Mutations in a minibinder against PaREP1

Target, PaREP1 from Pyrobaculum: MGNSVRAEVVRIPLDKIARARLEESKAEVEVAKKFMEAGLLRNAAGKAFQAWKSYLSYLAIKNQDLFHFEGYKQLGKGLAVPRKEWVLAVVPTTMLAAISEKLREREPDVVELTALALILHEYQYNGPDPSGVVSKIPSDEVAKGLLEHFLKKLEEKLSK

Starting binder: QYTADELEGMAFVAYVEYLLSGDKEELKRKLEEVLEILRKGDDSKRNRAVAAMVERYFEFFVFR

Here is the predicted structure of the unmutated complex.
Amino acid sequence: MGNSVRAEVVRIPLDKIARARLEESKAEVEVAKKFMEAGLLRNAAGKAFQAWKSYLSYLAIKNQDLFHFEGYKQLGKGLAVPRKEWVLAVVPTTMLAAISEKLREREPDVVELTALALILHEYQYNGPDPSGVVSKIPSDEVAKGLLEHFLKKLEEKLSK
Amino acid sequence: QYTADELEGMAFVAYVEYLLSGDKEELKRKLEEVLEILRKGDDSKRNRAVAAMVERYFEFFVFR
Repeated sequence: MGNSVRAEVVRIPLDKIARARLEESKAEVEVAKKFMEAGLLRNAAGKAFQAWKSYLSYLAIKNQDLFHFEGYKQLGKGLAVPRKEWVLAVVPTTMLAAISEKLREREPDVVELTALALILHEYQYNGPDPSGVVSKIPSDEVAKGLLEHFLKKLEEKLSK
Repeated sequence: QYTADELEGMAFVAYVEYLLSGDKEELKRKLEEVLEILRKGDDSKRNRAVAAMVERYFEFFVFR
């Protein structure tokens, strides 16, 4: 079993990952817009959320001096990677708020758009909810307006 | 035998390799391997959570 071997540390080529994540964000925005045109708002919300995670990975890597993580992420098969590289390349959903908070002084609107992305993520899975219990978006009409706003803002960032 | 945390790491490595190569077939193969290991393991809450996360990668990156 692999338990008898100490983990070998590998490195993630963060510069190459940042470029890939940026292009991925652009592609996901275009898919989200096509879902919007088709009236498939929950699918559009999912793509918008993933486009945002990809964009945050790009931003976080560009600003990697702001991030300080100790330790290693175990990758299996006797391999490990520095936790910093793992977090910046993956941008786990549980870390979105923390990553956006670190970026707040360098990247405009990142905190606010992260909050909106998380609300859209909720809507993706739960649909519209007038009660606000499982989604903060009460109707498909509101979802459409928020999606249009979010995608416009992200497109502006991706154009620069 | 791999822990749930290590299986999450293996899925991530497959994803990184896909970002660098664009090879969806290899990503599919590696994610399915991870899912197969999870299905054969304990039916714990932690293993189910990792399986769900891996399946999301699969849906998002392989079938989008």

All structures and binding outcomes here were computed, and none has been measured.

Design 1. Glu6Lys, Phe12Trp and Tyr15Asp changed the binder's first helix. Glu6 had touched target Gly76, Phe12 had filled a hydrophobic patch (target Ile12, Trp86, Ala89 and Val90), and Tyr15 had hydrogen-bonded to target Arg21. The mutations weakened predicted binding. No reliable pose emerged, leaving the cause unclear.

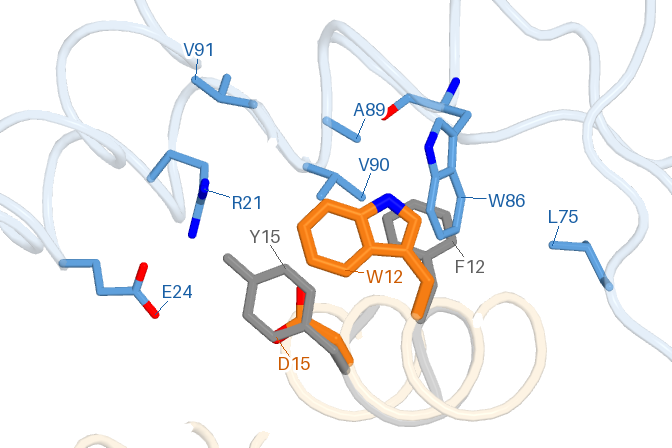
Phe12Trp and Tyr15Asp laid onto the earlier pose near target Arg21, Trp86 and Val90, with old side chains gray, new ones orange and target residues blue. These views use one predicted model apiece and draw its polar contacts as dashes; the discussion ignores those that don't recur across predictions.

Design 2. Gly9Trp and Phe61Arg were applied to the starting binder. Gly9 had grazed target Lys73 to Leu75 and Trp86, while Phe61, in the third helix, had no consistent partner. Predicted binding went down. The pose was uncertain, though tryptophan may have needed more room than glycine left.

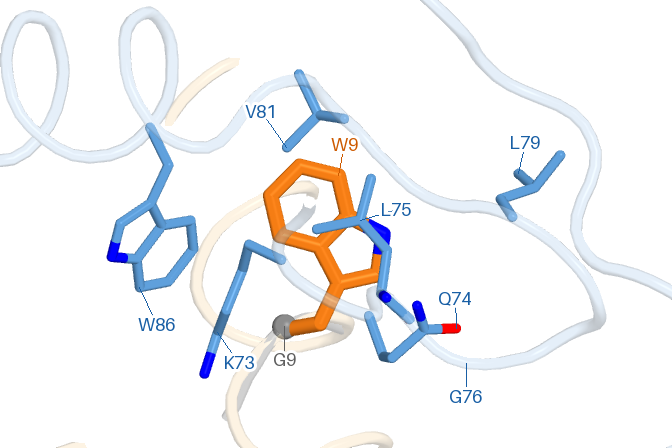
Gly9Trp laid onto the earlier pose near target Lys73, Leu75 and Trp86.

Design 3. Phe12Val shrank the residue on the hydrophobic patch, and Arg56Tyr replaced a third-helix residue that had brushed target Tyr125. Introducing them lowered predicted binding. Without a dependable pose, neither could be singled out.

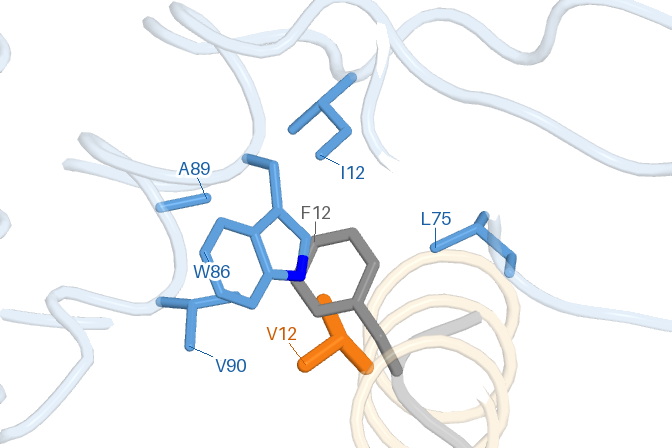
Phe12Val near target Ile12, Trp86 and Val90.

Design 4. Leu19Phe and Phe60Trp enlarged residues that had rested on target Ile17 and Arg21, and on target Gln50, respectively. With these, the binder was predicted to hold the target less firmly. It could not be placed reliably, so crowding was only a guess.

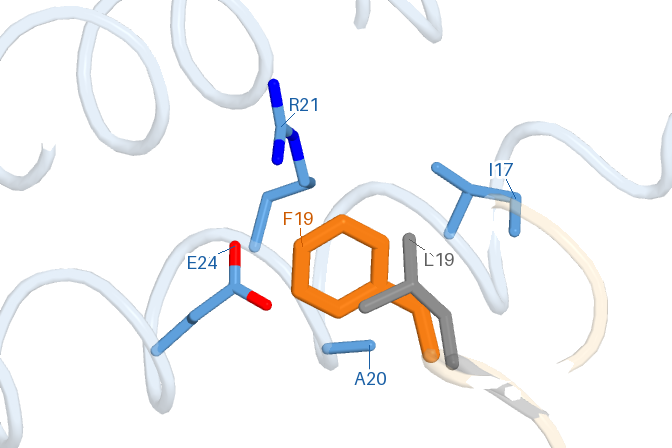
Leu19Phe laid onto the earlier pose near target Ile17, Ala20 and Arg21.

Design 5. Tyr2Trp changed a loop residue that had skimmed target Lys77, and Phe12Tyr added a hydroxyl at the hydrophobic patch. The pair weakened predicted binding. No trustworthy pose was available to explain it, and the starting binder remained the best design so far.

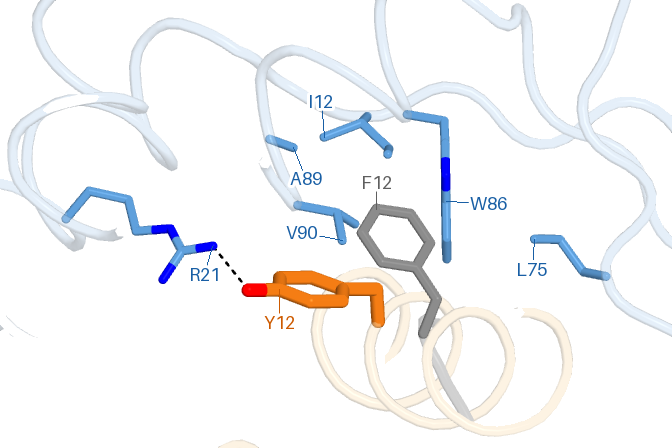
Phe12Tyr near target Ile12, Trp86 and Val90.

Design 6. Tyr15Glu replaced the ring lying against target Arg21, and Phe61Tyr added a hydroxyl to a ring with no regular partner. Predicted binding went up sharply. In a shifted pose, Glu15 formed a salt bridge with target Arg21, despite the like charge of target Glu24 nearby, and Tyr61 hydrogen-bonded to that glutamate. Binder Leu19 gained target Lys16 and binder Phe60 gained target Glu24, while binder Glu8 lost its salt bridge to target Lys73. Either new polar bond could have helped anchor the pose. Both mutations were carried forward.

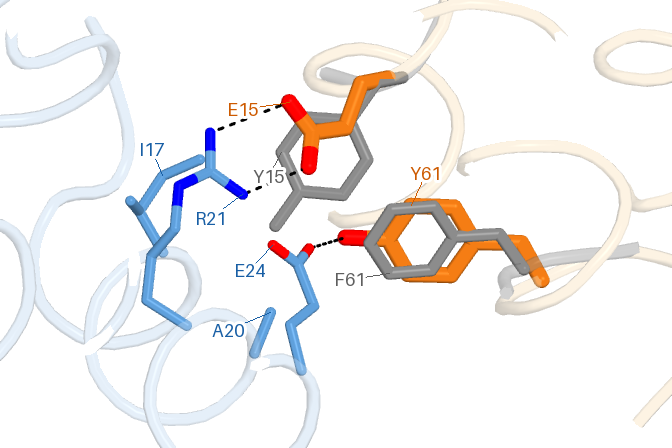
Tyr15Glu and Phe61Tyr near target Arg21 and Glu24, with the old binder laid onto the new pose.

Design 7. Gly9Val, Glu15Gln and Val16Ala altered the first helix. Gly9 had grazed target Leu75, Glu15 had paired with target Arg21, and Val16 had sat against target Ile12 and Pro13. Introducing them greatly lowered predicted binding. No reliable pose remained. Neutral glutamine cannot form a salt bridge and alanine offers less hydrophobic surface, so either loss could have mattered.

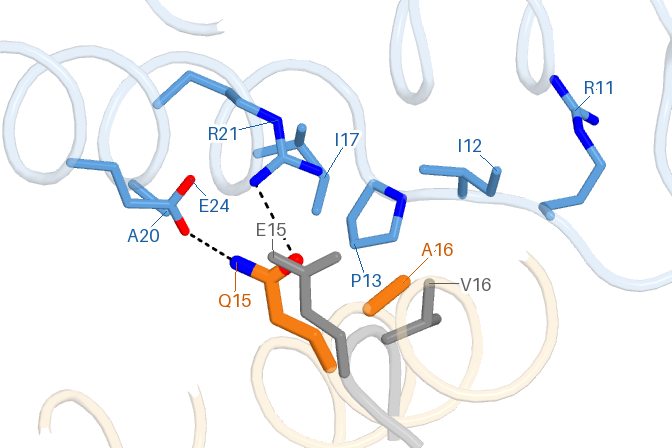
Glu15Gln and Val16Ala near target Ile12, Pro13 and Arg21.

Design 8. Phe12Ile removed the ring from the hydrophobic patch, and Leu19Phe added one where leucine had touched target Lys16 and Ile17. With these, the modelled binder held the target far less firmly. Ile12 of the binder kept only target Val90. Phe19 added target Ala20 and a backbone hydrogen bond to target Lys16, but binder Leu20 lost target Pro13 and Lys16. The larger ring may have displaced its neighbor.

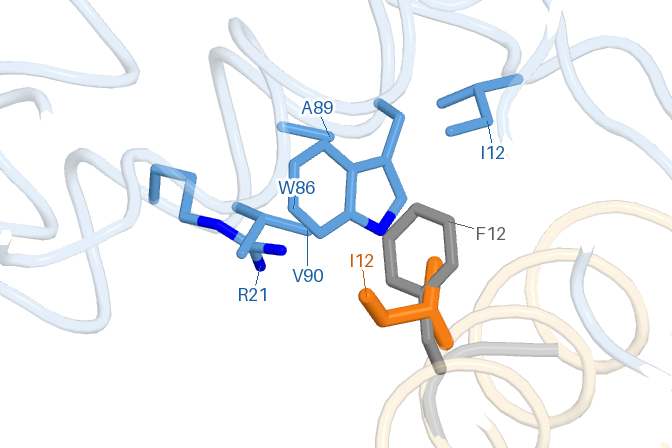
Phe12Ile near target Ile12, Trp86 and Val90.

Design 9. Glu8Gln neutralized a residue that had brushed target Trp86 and Val90, and Val13Leu lengthened one that had scarcely reached target Leu75 and Leu79. The mutations strengthened predicted binding. Gln8 settled against target Trp86, and Leu13 against target Val10 and Leu75. Leucine's reach and the removal of a charge beside hydrophobic surface were both plausible reasons. This became the best design so far.

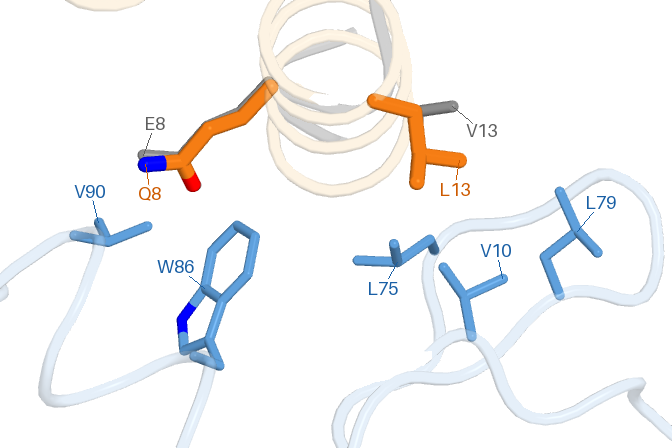
Val13Leu and Glu8Gln near target Val10, Leu75 and Trp86.

Design 10. Leu20Phe replaced a residue lying on target Pro13 and Lys16, and Glu59Asp shortened a third-helix residue that had skimmed target Lys47. Predicted binding went down. Phe20 kept only the proline, and Asp59 had no lasting contact. A rigid ring perhaps fitted this spot less well than leucine.

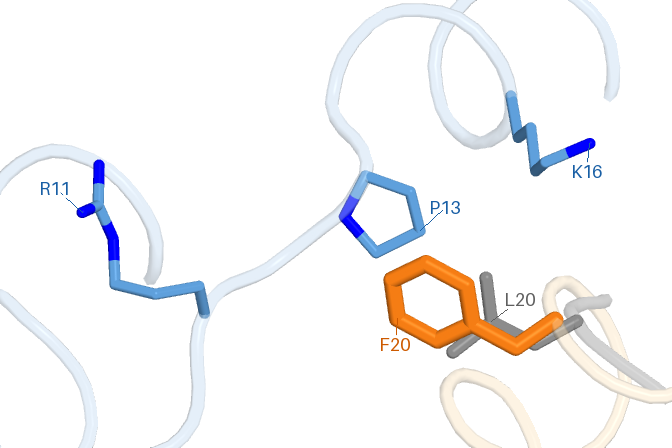
Leu20Phe near target Pro13 and Lys16.

Design 11. Leu13Val, Glu15Tyr and Val16Leu changed the residues facing, respectively, target Val10 and Leu75, target Arg21, and target Ile12 and Pro13. Introducing them lowered predicted binding steeply. The pose moved: Val13 lost target Val10, Tyr15 only grazed target Arg21, and Leu16 lay on target Ile17 and Ala89. Binder Gln8, Leu19 and Leu20 also lost contacts. Giving up the salt bridge along with this packing probably loosened the helix.

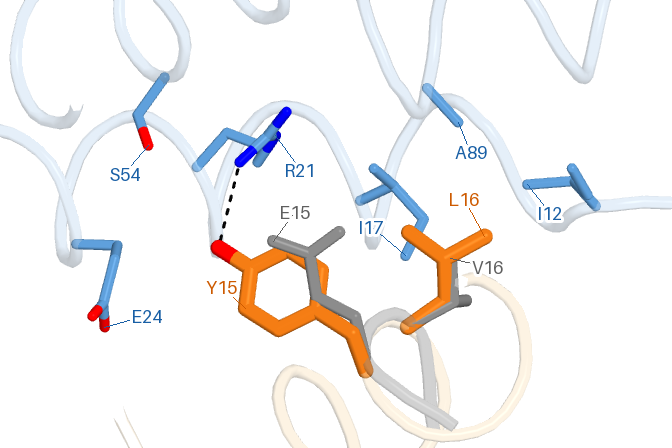
Val16Leu and Glu15Tyr near target Ile12, Ile17 and Arg21, with the old binder laid onto the new pose.

Design 12. Phe12Trp enlarged the ring on the hydrophobic patch, and Glu59Gln neutralized the residue near target Lys47. With these, the binder was predicted to hold the target much less firmly. Trp12 kept the patch and added target Leu75 and Val81, while Gln59 had no steady partner. Binder Gln8 lost target Trp86 and binder Phe60 lost target Ala27, suggesting that the extra bulk disturbed packing elsewhere.

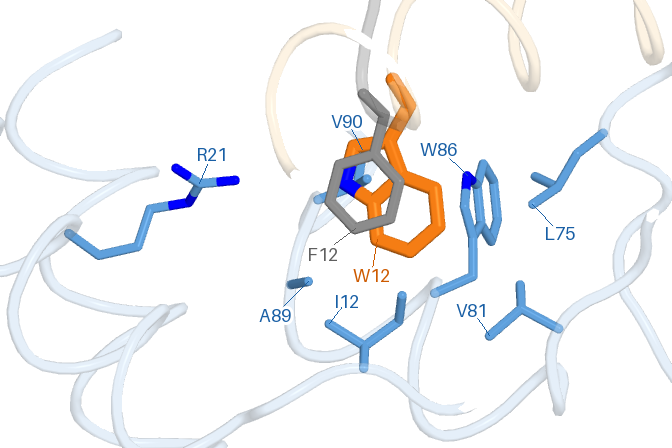
Phe12Trp near target Leu75, Val81 and Trp86.

Design 13. Gln8Glu restored a charge beside target Trp86, and Val16Leu lengthened the residue on target Ile12 and Pro13. The pair greatly weakened predicted binding. Both kept those partners and Glu8 gained a salt bridge to target Lys73, although binder Leu19 lost target Lys16. These contacts did not explain so large a drop.

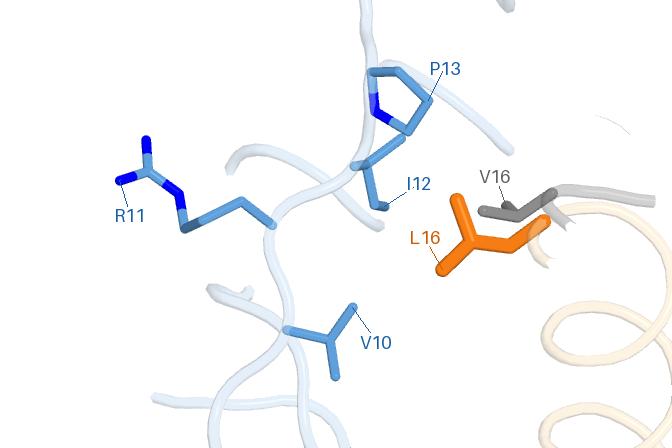
Val16Leu near target Ile12 and Pro13.

Design 14. Phe12Trp, at the hydrophobic patch, was combined with Leu20Gln, where leucine had touched target Pro13 and Lys16. Predicted binding fell sharply. Trp12 again spread to target Leu75 and Val81, Gln20 kept only target Pro13, and binder Phe60 traded target Glu23 for Glu28. Tryptophan's bulk or the loss of leucine's hydrophobic surface could have been responsible.

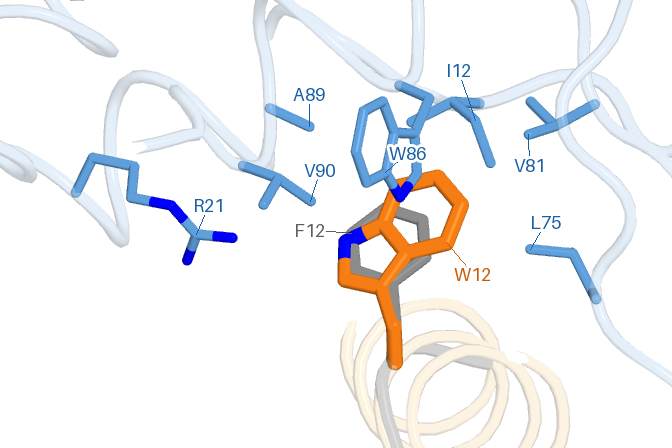
Phe12Trp near target Ile12, Leu75 and Val81.

Design 15. Glu15Tyr replaced the salt-bridge partner of target Arg21, and Phe60His replaced a ring resting on target Glu23, Glu24 and Ala27. Introducing them lowered predicted binding. The pose shifted, with Tyr15 hydrogen-bonding to target Arg21 and Glu24, and His60 moving to target Gly46 and Gln50. The binder's N-terminal end gained contacts, but its Gln8, Val16 and Leu19 lost some. The new bonds apparently did not make up for the salt bridge and packing.

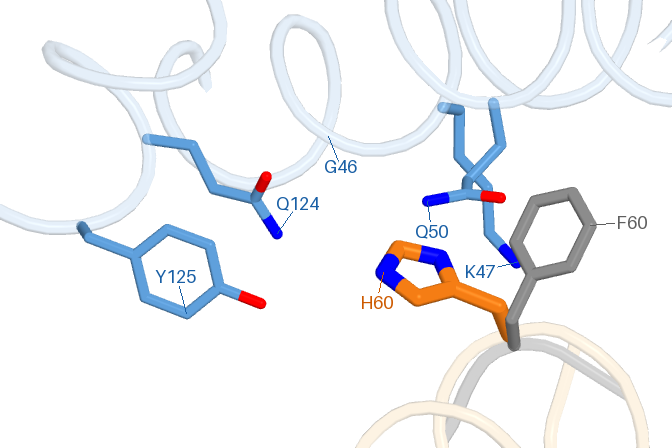
Phe60His near target Gly46 and Gln50, with the old binder laid onto the new pose.

Design 16. Asp5Ser, Phe12Val and Tyr57Trp were applied to design 9. Asp5 had grazed target Lys73, Phe12 had covered the hydrophobic patch, and Tyr57, in the third helix, had brushed target Arg21. With these, the modelled binder held the target more firmly. Ser5 hydrogen-bonded to target Lys73 and Trp57 to target Glu24, while binder Tyr61 gained target Ala20. Val12 touched only target Trp86. Since Phe12Val had also appeared in the weaker design 3, the new hydrogen bonds or the changed background may have mattered more than the valine. All three mutations were kept.

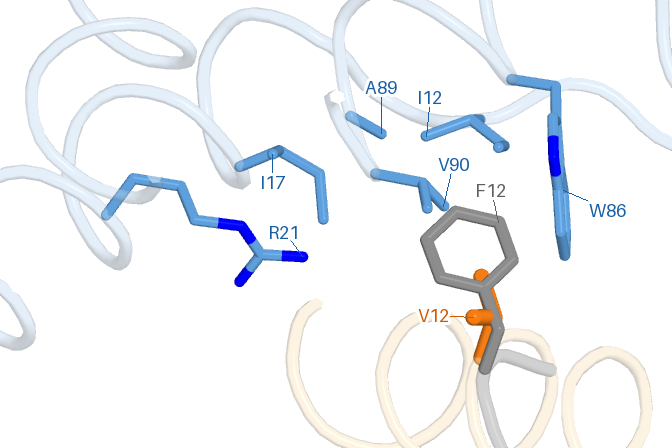
Phe12Val near target Ile12, Trp86 and Val90.

Design 17. Leu13Ile reshaped the residue on target Val10 and Leu75, and Tyr61Phe removed the hydroxyl from the ring on target Ala20. The mutations greatly weakened predicted binding. Ile13 lost target Val10, Phe61 had no consistent contact, and binder Trp57 lost its hydrogen bond to target Glu24. Like valine, β-branched isoleucine seemed to lack leucine's reach, and the hydroxyl may have helped seat the third helix.

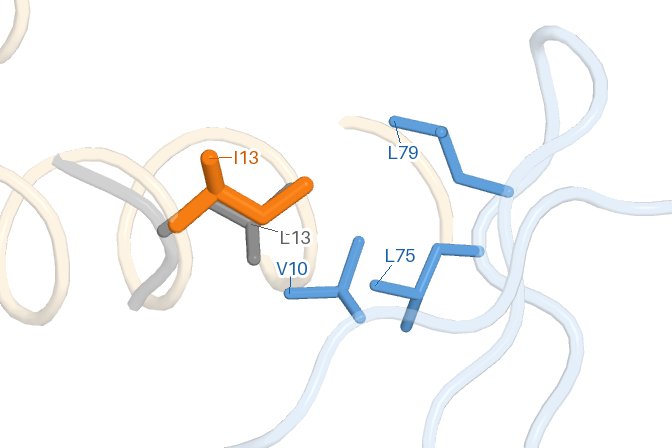
Leu13Ile near target Val10, Leu75 and Leu79.

Design 16 was the best overall, with a confidently modelled interface and far stronger predicted binding than the start. It carried Asp5Ser, Glu8Gln, Phe12Val, Val13Leu, Tyr15Glu, Tyr57Trp and Phe61Tyr.

Final binder: QYTASELQGMAVLAEVEYLLSGDKEELKRKLEEVLEILRKGDDSKRNRAVAAMVERWFEFYVFR

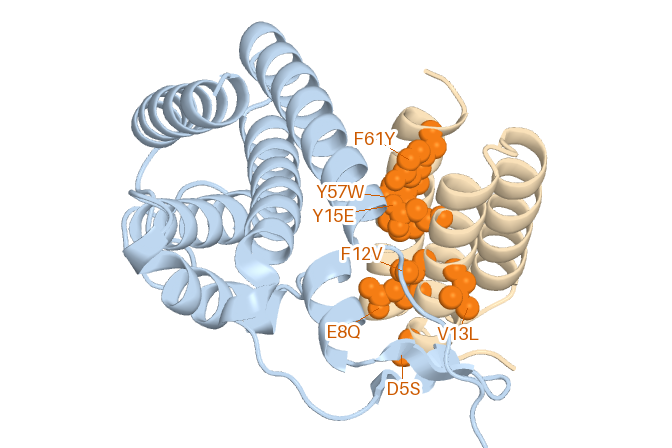
The final complex, with the target pale blue, the binder pale orange and side chains that differ from the start as orange spheres.

No mutation was tested alone, so the advice rests on combinations. In the binder's first helix, the predictions favored glutamate at 15 to pair with target Arg21, leucine at 13 to reach target Val10 and Leu75, and aliphatic Val16, Leu19 and Leu20 along the target stretch from Ile12 to Ala20. They also favored neutral, polar Ser5 at target Lys73 and Gln8 at target Trp86, where valine sufficed at binder position 12. In the third helix, they favored aromatic residues around target Glu24: Trp57 donating a hydrogen bond, Phe60 extending to target Ala27, and Tyr61 on target Ala20.

The predictions disfavored designs that gave up Glu15, placed a β-branched residue at 13, resized Val16, or put bulkier rings at 12, 19 or 20. Extra contacts at one position often came with losses elsewhere and weaker predicted binding.